Engineer: A tryptophan on one of the target's helices is the most distinctive residue of this site. The target is an AlpA family phage regulatory protein from Alteromonadales, and the design is a 94-residue minibinder.

Target sequence: MNYKEPTQVQRAKILAASNETETLCHEKEHREITKVSSPTWWRWQHQGKALPNKIKLSSNRSAWRKSSLLWFIHLLESTQKVE

Starting binder: PSLKELNKVLDDFLENIRNYLREKGDSAEIEPSSPEFGYMKILIKNFGLTAEQIIELLMEKVDKGYSDEDQDGMDDFLPKLYDKFIEHEKKLNQ

Backbone model:
């Protein structure tokens, strides 16, 4: 799967479908949404996998947009529906 | 080297990182002379680990043993440490 950041329309749809609002997610919430551990996520990044953008809040603080994480999971589910 | 010694070094390493980040905040930098490089070298030479294995082990311990606030900083720092260490190692092997 080649992940791409969703458009604003796609973000609105995935938030509505998930009954969520747009927030910034740190590591704990990221794990709760994606069910992927930090070491596994780091290994995927290290391998060059296309993943949701990480937003740098400061030199030592990062986050993800919730809609990006929900979209990532949506795309994983969609690629697994094929027959 | 025993599993107990390995865990003590990993725990000391993480506490050093946590304290450094709390002290320096957004000013925290990574240089080849930093204590973190020393810990990396010890783990590689004395315990036979790769840099990738070390960072993975540290991140697992962070996930299980640190507050959300500390985790955010440490999770951002550890990938930077890996990148800086690998960059430095490549220069030495030129």
């Amino acid at each position: 799967m080649n992940y791409k950041e969703p458009t604003q329309v796609q973000r609105a749809k995935i938030l509505a479908a998930s009954n969520e609002t747009e927030t910034l997610c740190h590591e704990k919430e990221h794990r709760e949404i994606t069910k992927v551990s930090s070491p596994t996520w780091w290994r995927w990044q290290h391998q060059g996998k296309a993943l949701p953008n990480k937003i740098k809040l400061s030199s030592n603080r990062s986050a993800w947009r919730k809609s990006s994480l929900l979209w990532f999971i949506h795309l994983l589910e969609s690629t697994q529906k094929v027959e | 080297p025993s599993l107990k010694e390995l865990n003590k070094v990993l725990d000391d390493f993480l506490e050093n990182i946590r304290n450094y980040l709390r002290e320096k905040g957004d000013s925290a930098e990574i240089e080849p002379s930093s204590p973190e490089f020393g810990y990396m070298k010890i783990l590689i030479k004395n315990f036979g680990l790769t840099a990738e294995q070390i960072i993975e082990l540290l991140m697992e311990k962070v996930d299980k043993g640190y507050s959300d606030e500390d985790q955010d900083g440490m999770d951002d720092f550890l990938p930077k440490l890996y990148d800086k260490f690998i960059e430095h190692e490549k220069k030495l092997n030129q």

How do they meet?

Analyst: All the structures and outcomes here are computed, and none has been checked by experiment. Binder helices 3 and 4 gather around that tryptophan, W42. Acidic binder side chains pair with target R31, R43 and K56, while a binder loop reaches target S58, S59 and N60.

Engineer: Take that as the parent sequence, replaced whenever a variant improves on it. What do P79G and Y82K do together in helix 4?

Analyst: Predicted affinity falls sharply. Both original residues rest against target W42, and binder Y82 also packs and hydrogen-bonds with target H46. The variant cannot be placed reliably. Removing both rings probably strips cover from the tryptophan, though the two effects cannot be separated.

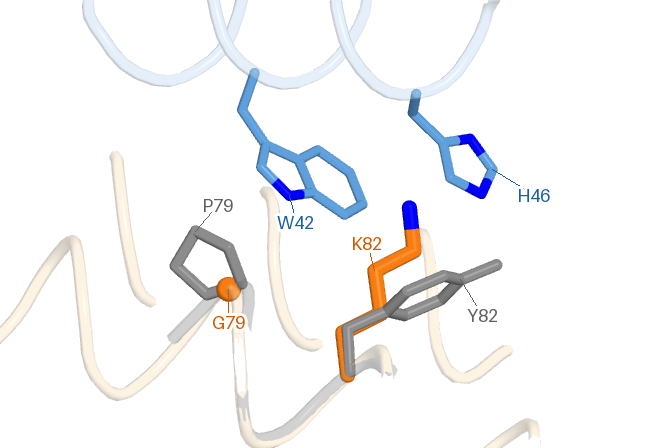
Binder P79G and Y82K, overlaid on the parent's pose near target W42 and H46, with old side chains gray, new ones orange and target residues blue. Dashes in these pictures mark polar contacts in a single prediction; a bond that most other predictions lack is treated as absent in the text.

Engineer: What about Y82F alone?

Analyst: The modelled interaction gets weaker, and the binding geometry becomes uncertain. Phenylalanine keeps the ring that meets target W42 and H46 but lacks the hydroxyl, which suggests that the hydrogen bond to H46 matters.

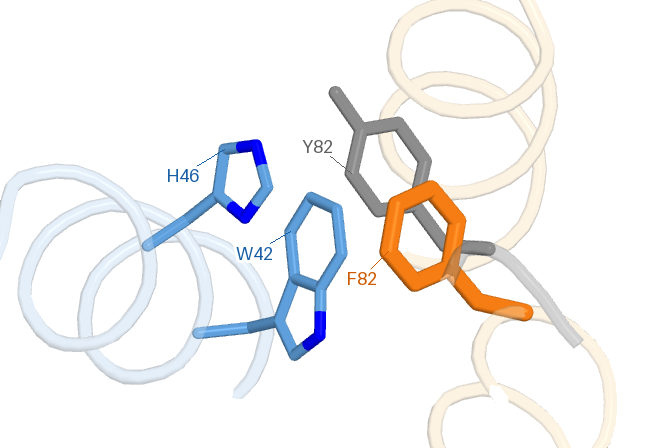
Binder Y82F beside target W42 and H46.

Engineer: And M59V in helix 3 with G73Q in helix 4?

Analyst: Predicted affinity falls. Binder M59 lies across target S38, P39 and W42, while binder G73 only grazes target N60. With no dependable pose for the variant, the cause is open: valine may be too short, or glutamine may crowd the target's loop.

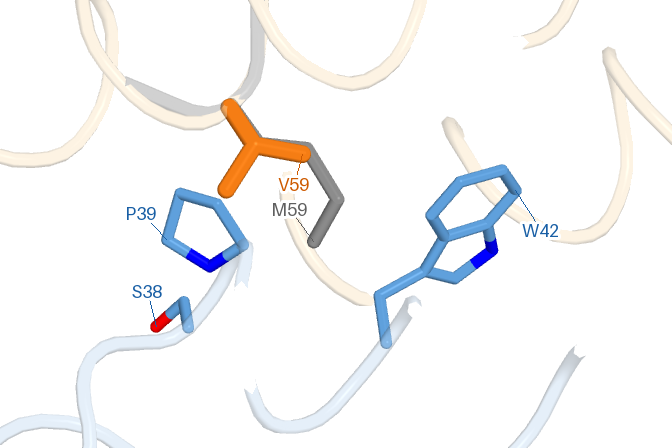
Binder M59V, overlaid on the parent's pose, with target S38, P39 and W42.

Engineer: How does D26V fare in the binder's loop?

Analyst: It weakens the modelled interaction. The aspartate hydrogen-bonds to target S58 and S59, which a valine side chain cannot do. That loss is a plausible cause, although the variant's own contacts are unresolved.

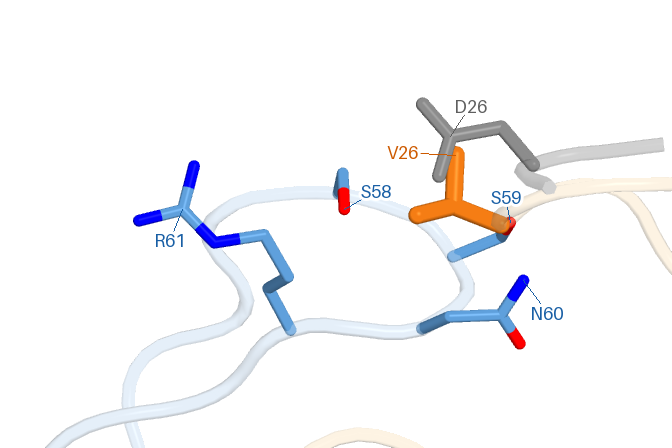
Binder D26V with target S58, S59, N60 and R61.

Engineer: What happens with E52N in helix 3?

Analyst: Predicted affinity drops, and no trustworthy arrangement emerges. Binder E52 leans on target W42. Despite its charge, glutamate has methylene groups that can lie against a ring, and the shorter asparagine may not reach.

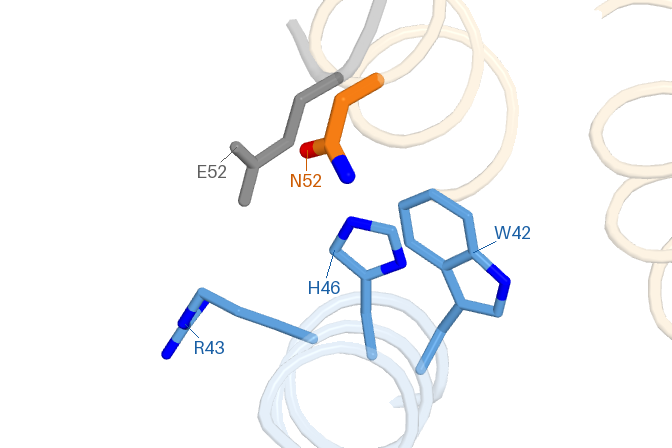
Binder E52N near target W42, R43 and H46.

Engineer: Further along that helix, what about D63Q?

Analyst: The modelled interaction weakens. Binder D63 forms a salt bridge with target R31 and hydrogen-bonds to the side chain and backbone of target S38. The variant's placement is unclear, but a longer, neutral side chain probably fits this arrangement poorly.

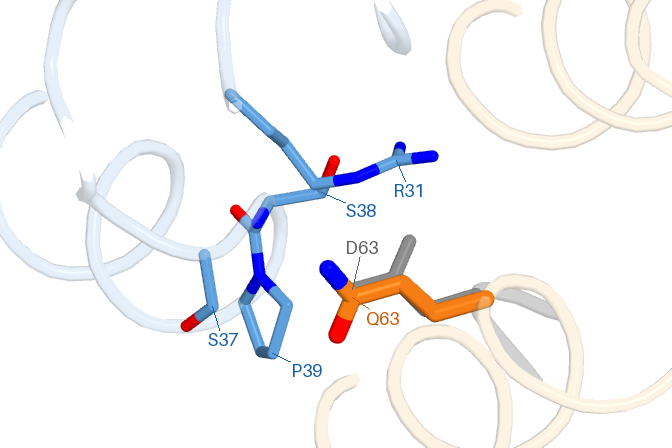
Binder D63Q with target R31, S37, S38 and P39.

Engineer: And E56M, also in helix 3?

Analyst: Predicted affinity is about unchanged, so the substitution is not kept. A salt bridge to target R43 gives way to packing against P39, W42 and R43. The added nonpolar contact may offset the lost charge pair.

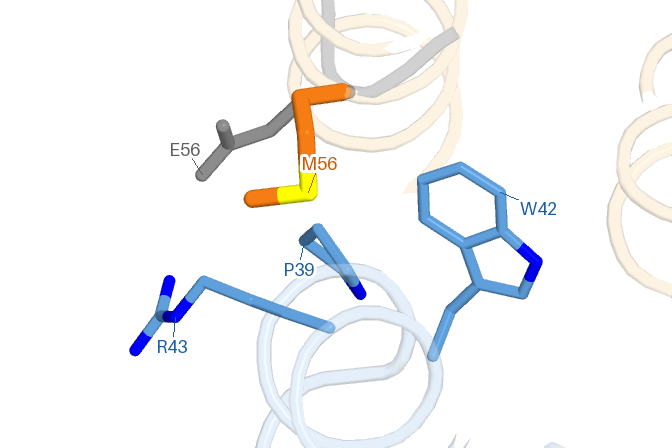
Binder E56M beside target P39, W42 and R43.

Engineer: What comes of pairing L21Q in helix 1 with Y82N?

Analyst: The modelled interaction gets weaker, with no reliable pose. Binder L21 only brushes target N60, whereas Y82 sits against target W42 and H46. Losing the aromatic ring is the likelier cause, but L21Q could contribute.

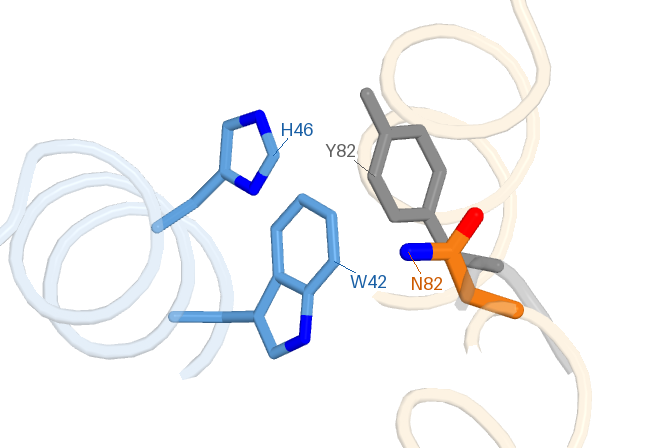
Binder Y82N with target W42 and H46.

Engineer: D72K reverses a charge in helix 4. What follows?

Analyst: Predicted affinity holds roughly level, and the parent sequence stays. Lysine keeps the packing on target H26 and adds R61. Other contacts appear nearby, but binder Y82 loses its hydrogen bond to target H46, so gains and losses may cancel.

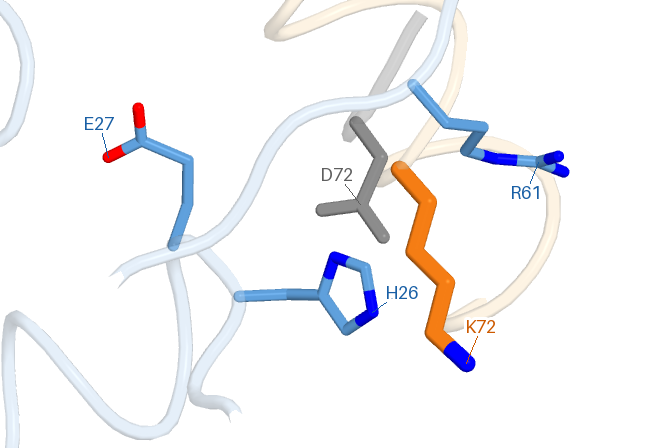
Binder D72K near target H26, E27 and R61.

Engineer: What does E31L do, in a binder loop?

Analyst: Predicted affinity rises, and E31L joins the parent sequence. Neither side chain touches the target consistently, so direct contacts do not explain it. Elsewhere, binder D76 gains a salt bridge to target K54 and binder K80 a hydrogen bond to target N60, while binder M59 leaves target S38. The effect is presumably indirect.

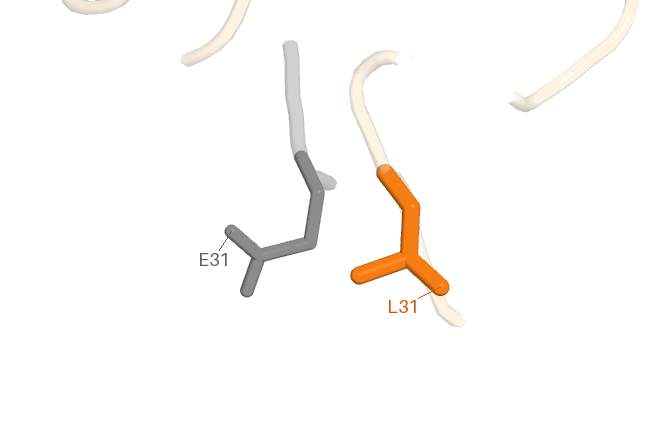
Binder E31L, with no target residue close enough to draw.

Engineer: On that background, how about D68L in helix 4?

Analyst: The modelled interaction gets much weaker. Binder D68 lies against target K28, and the leucine variant has no well-defined placement. An acidic residue probably suits this positively charged neighbourhood better than a hydrophobic one.

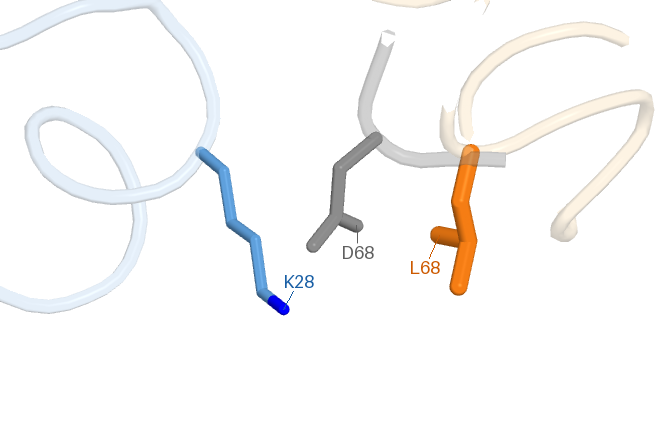
Binder D68L beside target K28.

Engineer: And D75T, in the same helix?

Analyst: Predicted affinity rises sharply, and the substitution is carried forward. The aspartate hydrogen-bonds to target S38 but also presses against target E27, another negative charge. Threonine keeps the packing on E27 without the charge, and that relief probably outweighs the lost hydrogen bond. Binder M59 also regains target S38, while binder D68 leaves target K28.

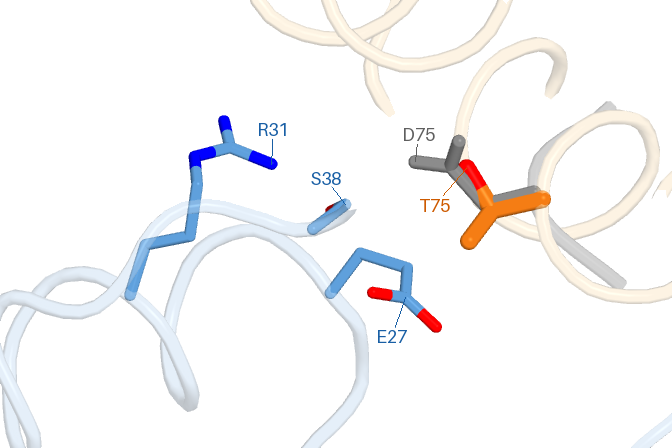
Binder D75T with target E27, R31 and S38.

Engineer: What about K45N in helix 2?

Analyst: The modelled interaction stays about the same. Neither lysine nor asparagine makes a lasting contact with the target, which fits that result. The parent sequence keeps K45.

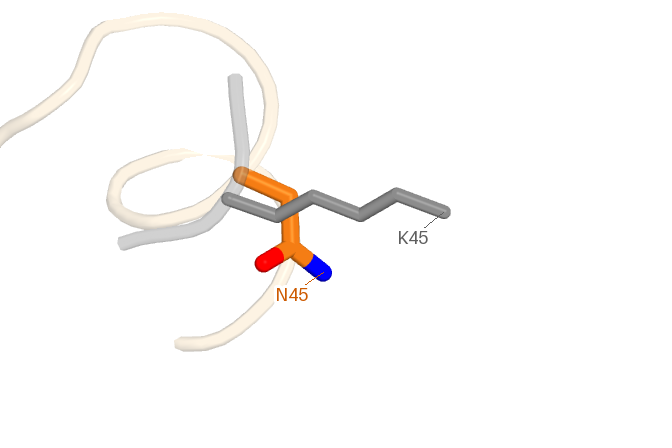
Binder K45N, with no target residue near enough to show.

Engineer: Back in helix 4, what does D76F do?

Analyst: Predicted affinity falls. Binder D76 also sits near target E27, but it forms a salt bridge with K54 and hydrogen bonds with S62. Phenylalanine trades these for packing on target S59, N60 and S62. Here the polar partners seem worth more than relief from repulsion.

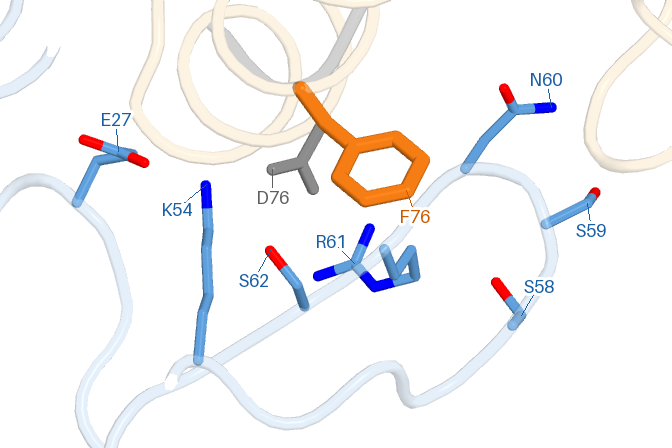
Binder D76F among target E27, K54, S58, S59, N60, R61 and S62.

Engineer: How do S27K in the binder's loop and E60D in helix 3 fare together?

Analyst: The modelled interaction gets stronger, and both enter the parent sequence. Binder residue 27 loses a faint contact with target N60, and binder residue 60 still only skims target P39. The gain may come from their neighbours: binder D26 now pairs with target K56, and backbone hydrogen bonds link binder L21 to target N60 and binder D63 to target R31. Some loop hydrogen bonds to target S58 and N60 disappear. Neither substitution can be credited alone.

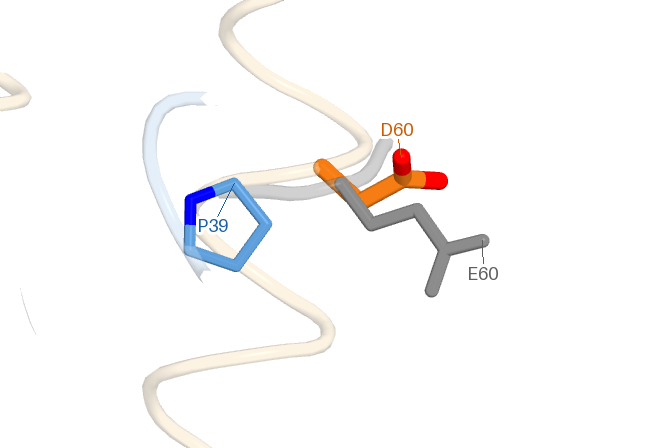
Binder E60D near target P39.

Engineer: What if D60E restores that glutamate, alongside D72Y?

Analyst: Predicted affinity falls steeply. In this parent, binder D72 forms a salt bridge with target R61 and hydrogen-bonds to H26 and the backbones of E27 and S62. Tyrosine keeps much of this but loses the salt bridge and the bond to E27, although binder E69 picks up target R61. Binder residue 60 remains marginal, yet the contacts just gained by binder L21, D26 and D63 vanish. Either substitution could be responsible.

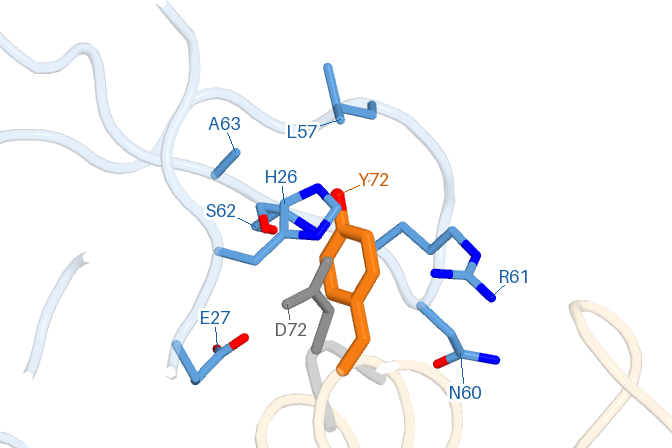
Binder D72Y with target H26, E27, L57, N60, R61, S62 and A63.

Engineer: And D26R in the loop?

Analyst: The modelled interaction becomes far weaker. The aspartate's salt bridge to target K56 and backbone hydrogen bond to S59 are lost, and arginine hardly reaches S59 and N60. Together with D26V, this suggests that the position needs a short, acidic hydrogen-bond acceptor.

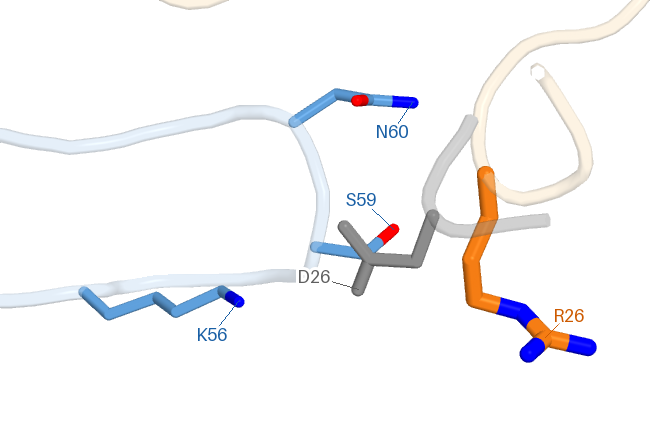
Binder D26R near target K56, S59 and N60.

Engineer: What does Y82T do in helix 4?

Analyst: It brings a large fall in predicted affinity. Tyrosine spans target W42 and H46, whereas threonine makes no persistent contact. Binder E52 now touches target H46, but binder D26 loses its pairing with target K56. A hydroxyl apparently helps little without the ring's reach and surface.

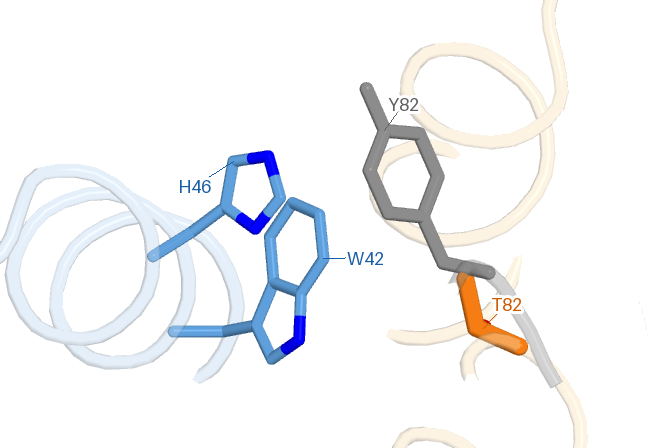
Binder Y82T with target W42 and H46.

Engineer: And M59F in helix 3?

Analyst: The modelled interaction gets weaker. Phenylalanine meets the same target residues as methionine, S38, P39 and W42, so those contacts alone do not explain it. Binder T75 gains hydrogen bonds while binder E56 loses its packing on target P39, perhaps because the rigid ring shifts the fit.

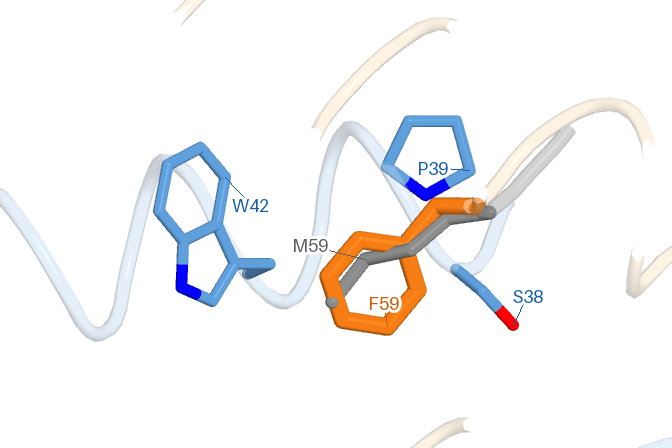
Binder M59F against target S38, P39 and W42.

Engineer: Which design comes out best overall?

Analyst: The one carrying S27K, E31L, E60D and D75T. Its predicted affinity is far above that of the starting binder, and its interface is modelled with confidence.

Final binder: PSLKELNKVLDDFLENIRNYLREKGDKAEILPSSPEFGYMKILIKNFGLTAEQIIELLMDKVDKGYSDEDQDGMTDFLPKLYDKFIEHEKKLNQ

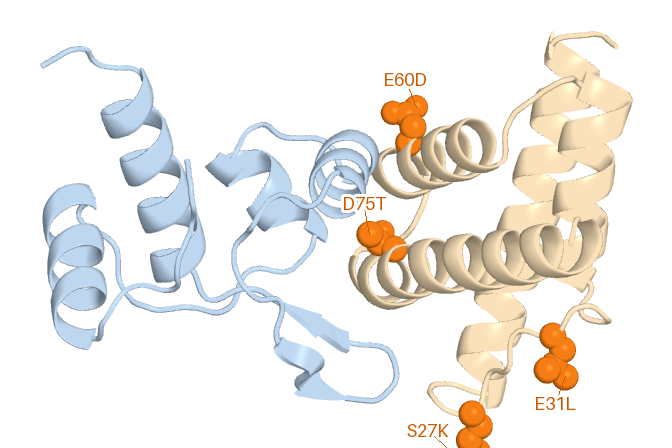
The final complex, with the target pale blue, the binder pale orange and side chains that differ from the start as orange spheres.

Engineer: So what does this target want from a binder?

Analyst: The predictions favor close packing around target W42, supplied by binder E52, I55, E56, M59, P79 and Y82. Position 82 does best with tyrosine, which offers both a ring and a hydrogen bond to target H46. Position 59 prefers flexible methionine to phenylalanine, position 52 prefers glutamate to the shorter asparagine, and position 56 accepts glutamate or methionine.

Around that patch, they favor aspartates with positive partners: binder D26 with target K56, D63 with R31, D68 with R61, and D76 with K54. Binder D72 also pairs with target R61, though lysine is tolerated there in the starting design. At binder position 75, facing target E27, they favor a small neutral side chain such as threonine. Leucine at binder position 31 is favored too, without any steady contact.

The changes to avoid, on these predictions, are shortening the side chains around target W42, replacing paired aspartates with hydrophobic residues, and leaving an acid against target E27 with no salt bridge to compensate.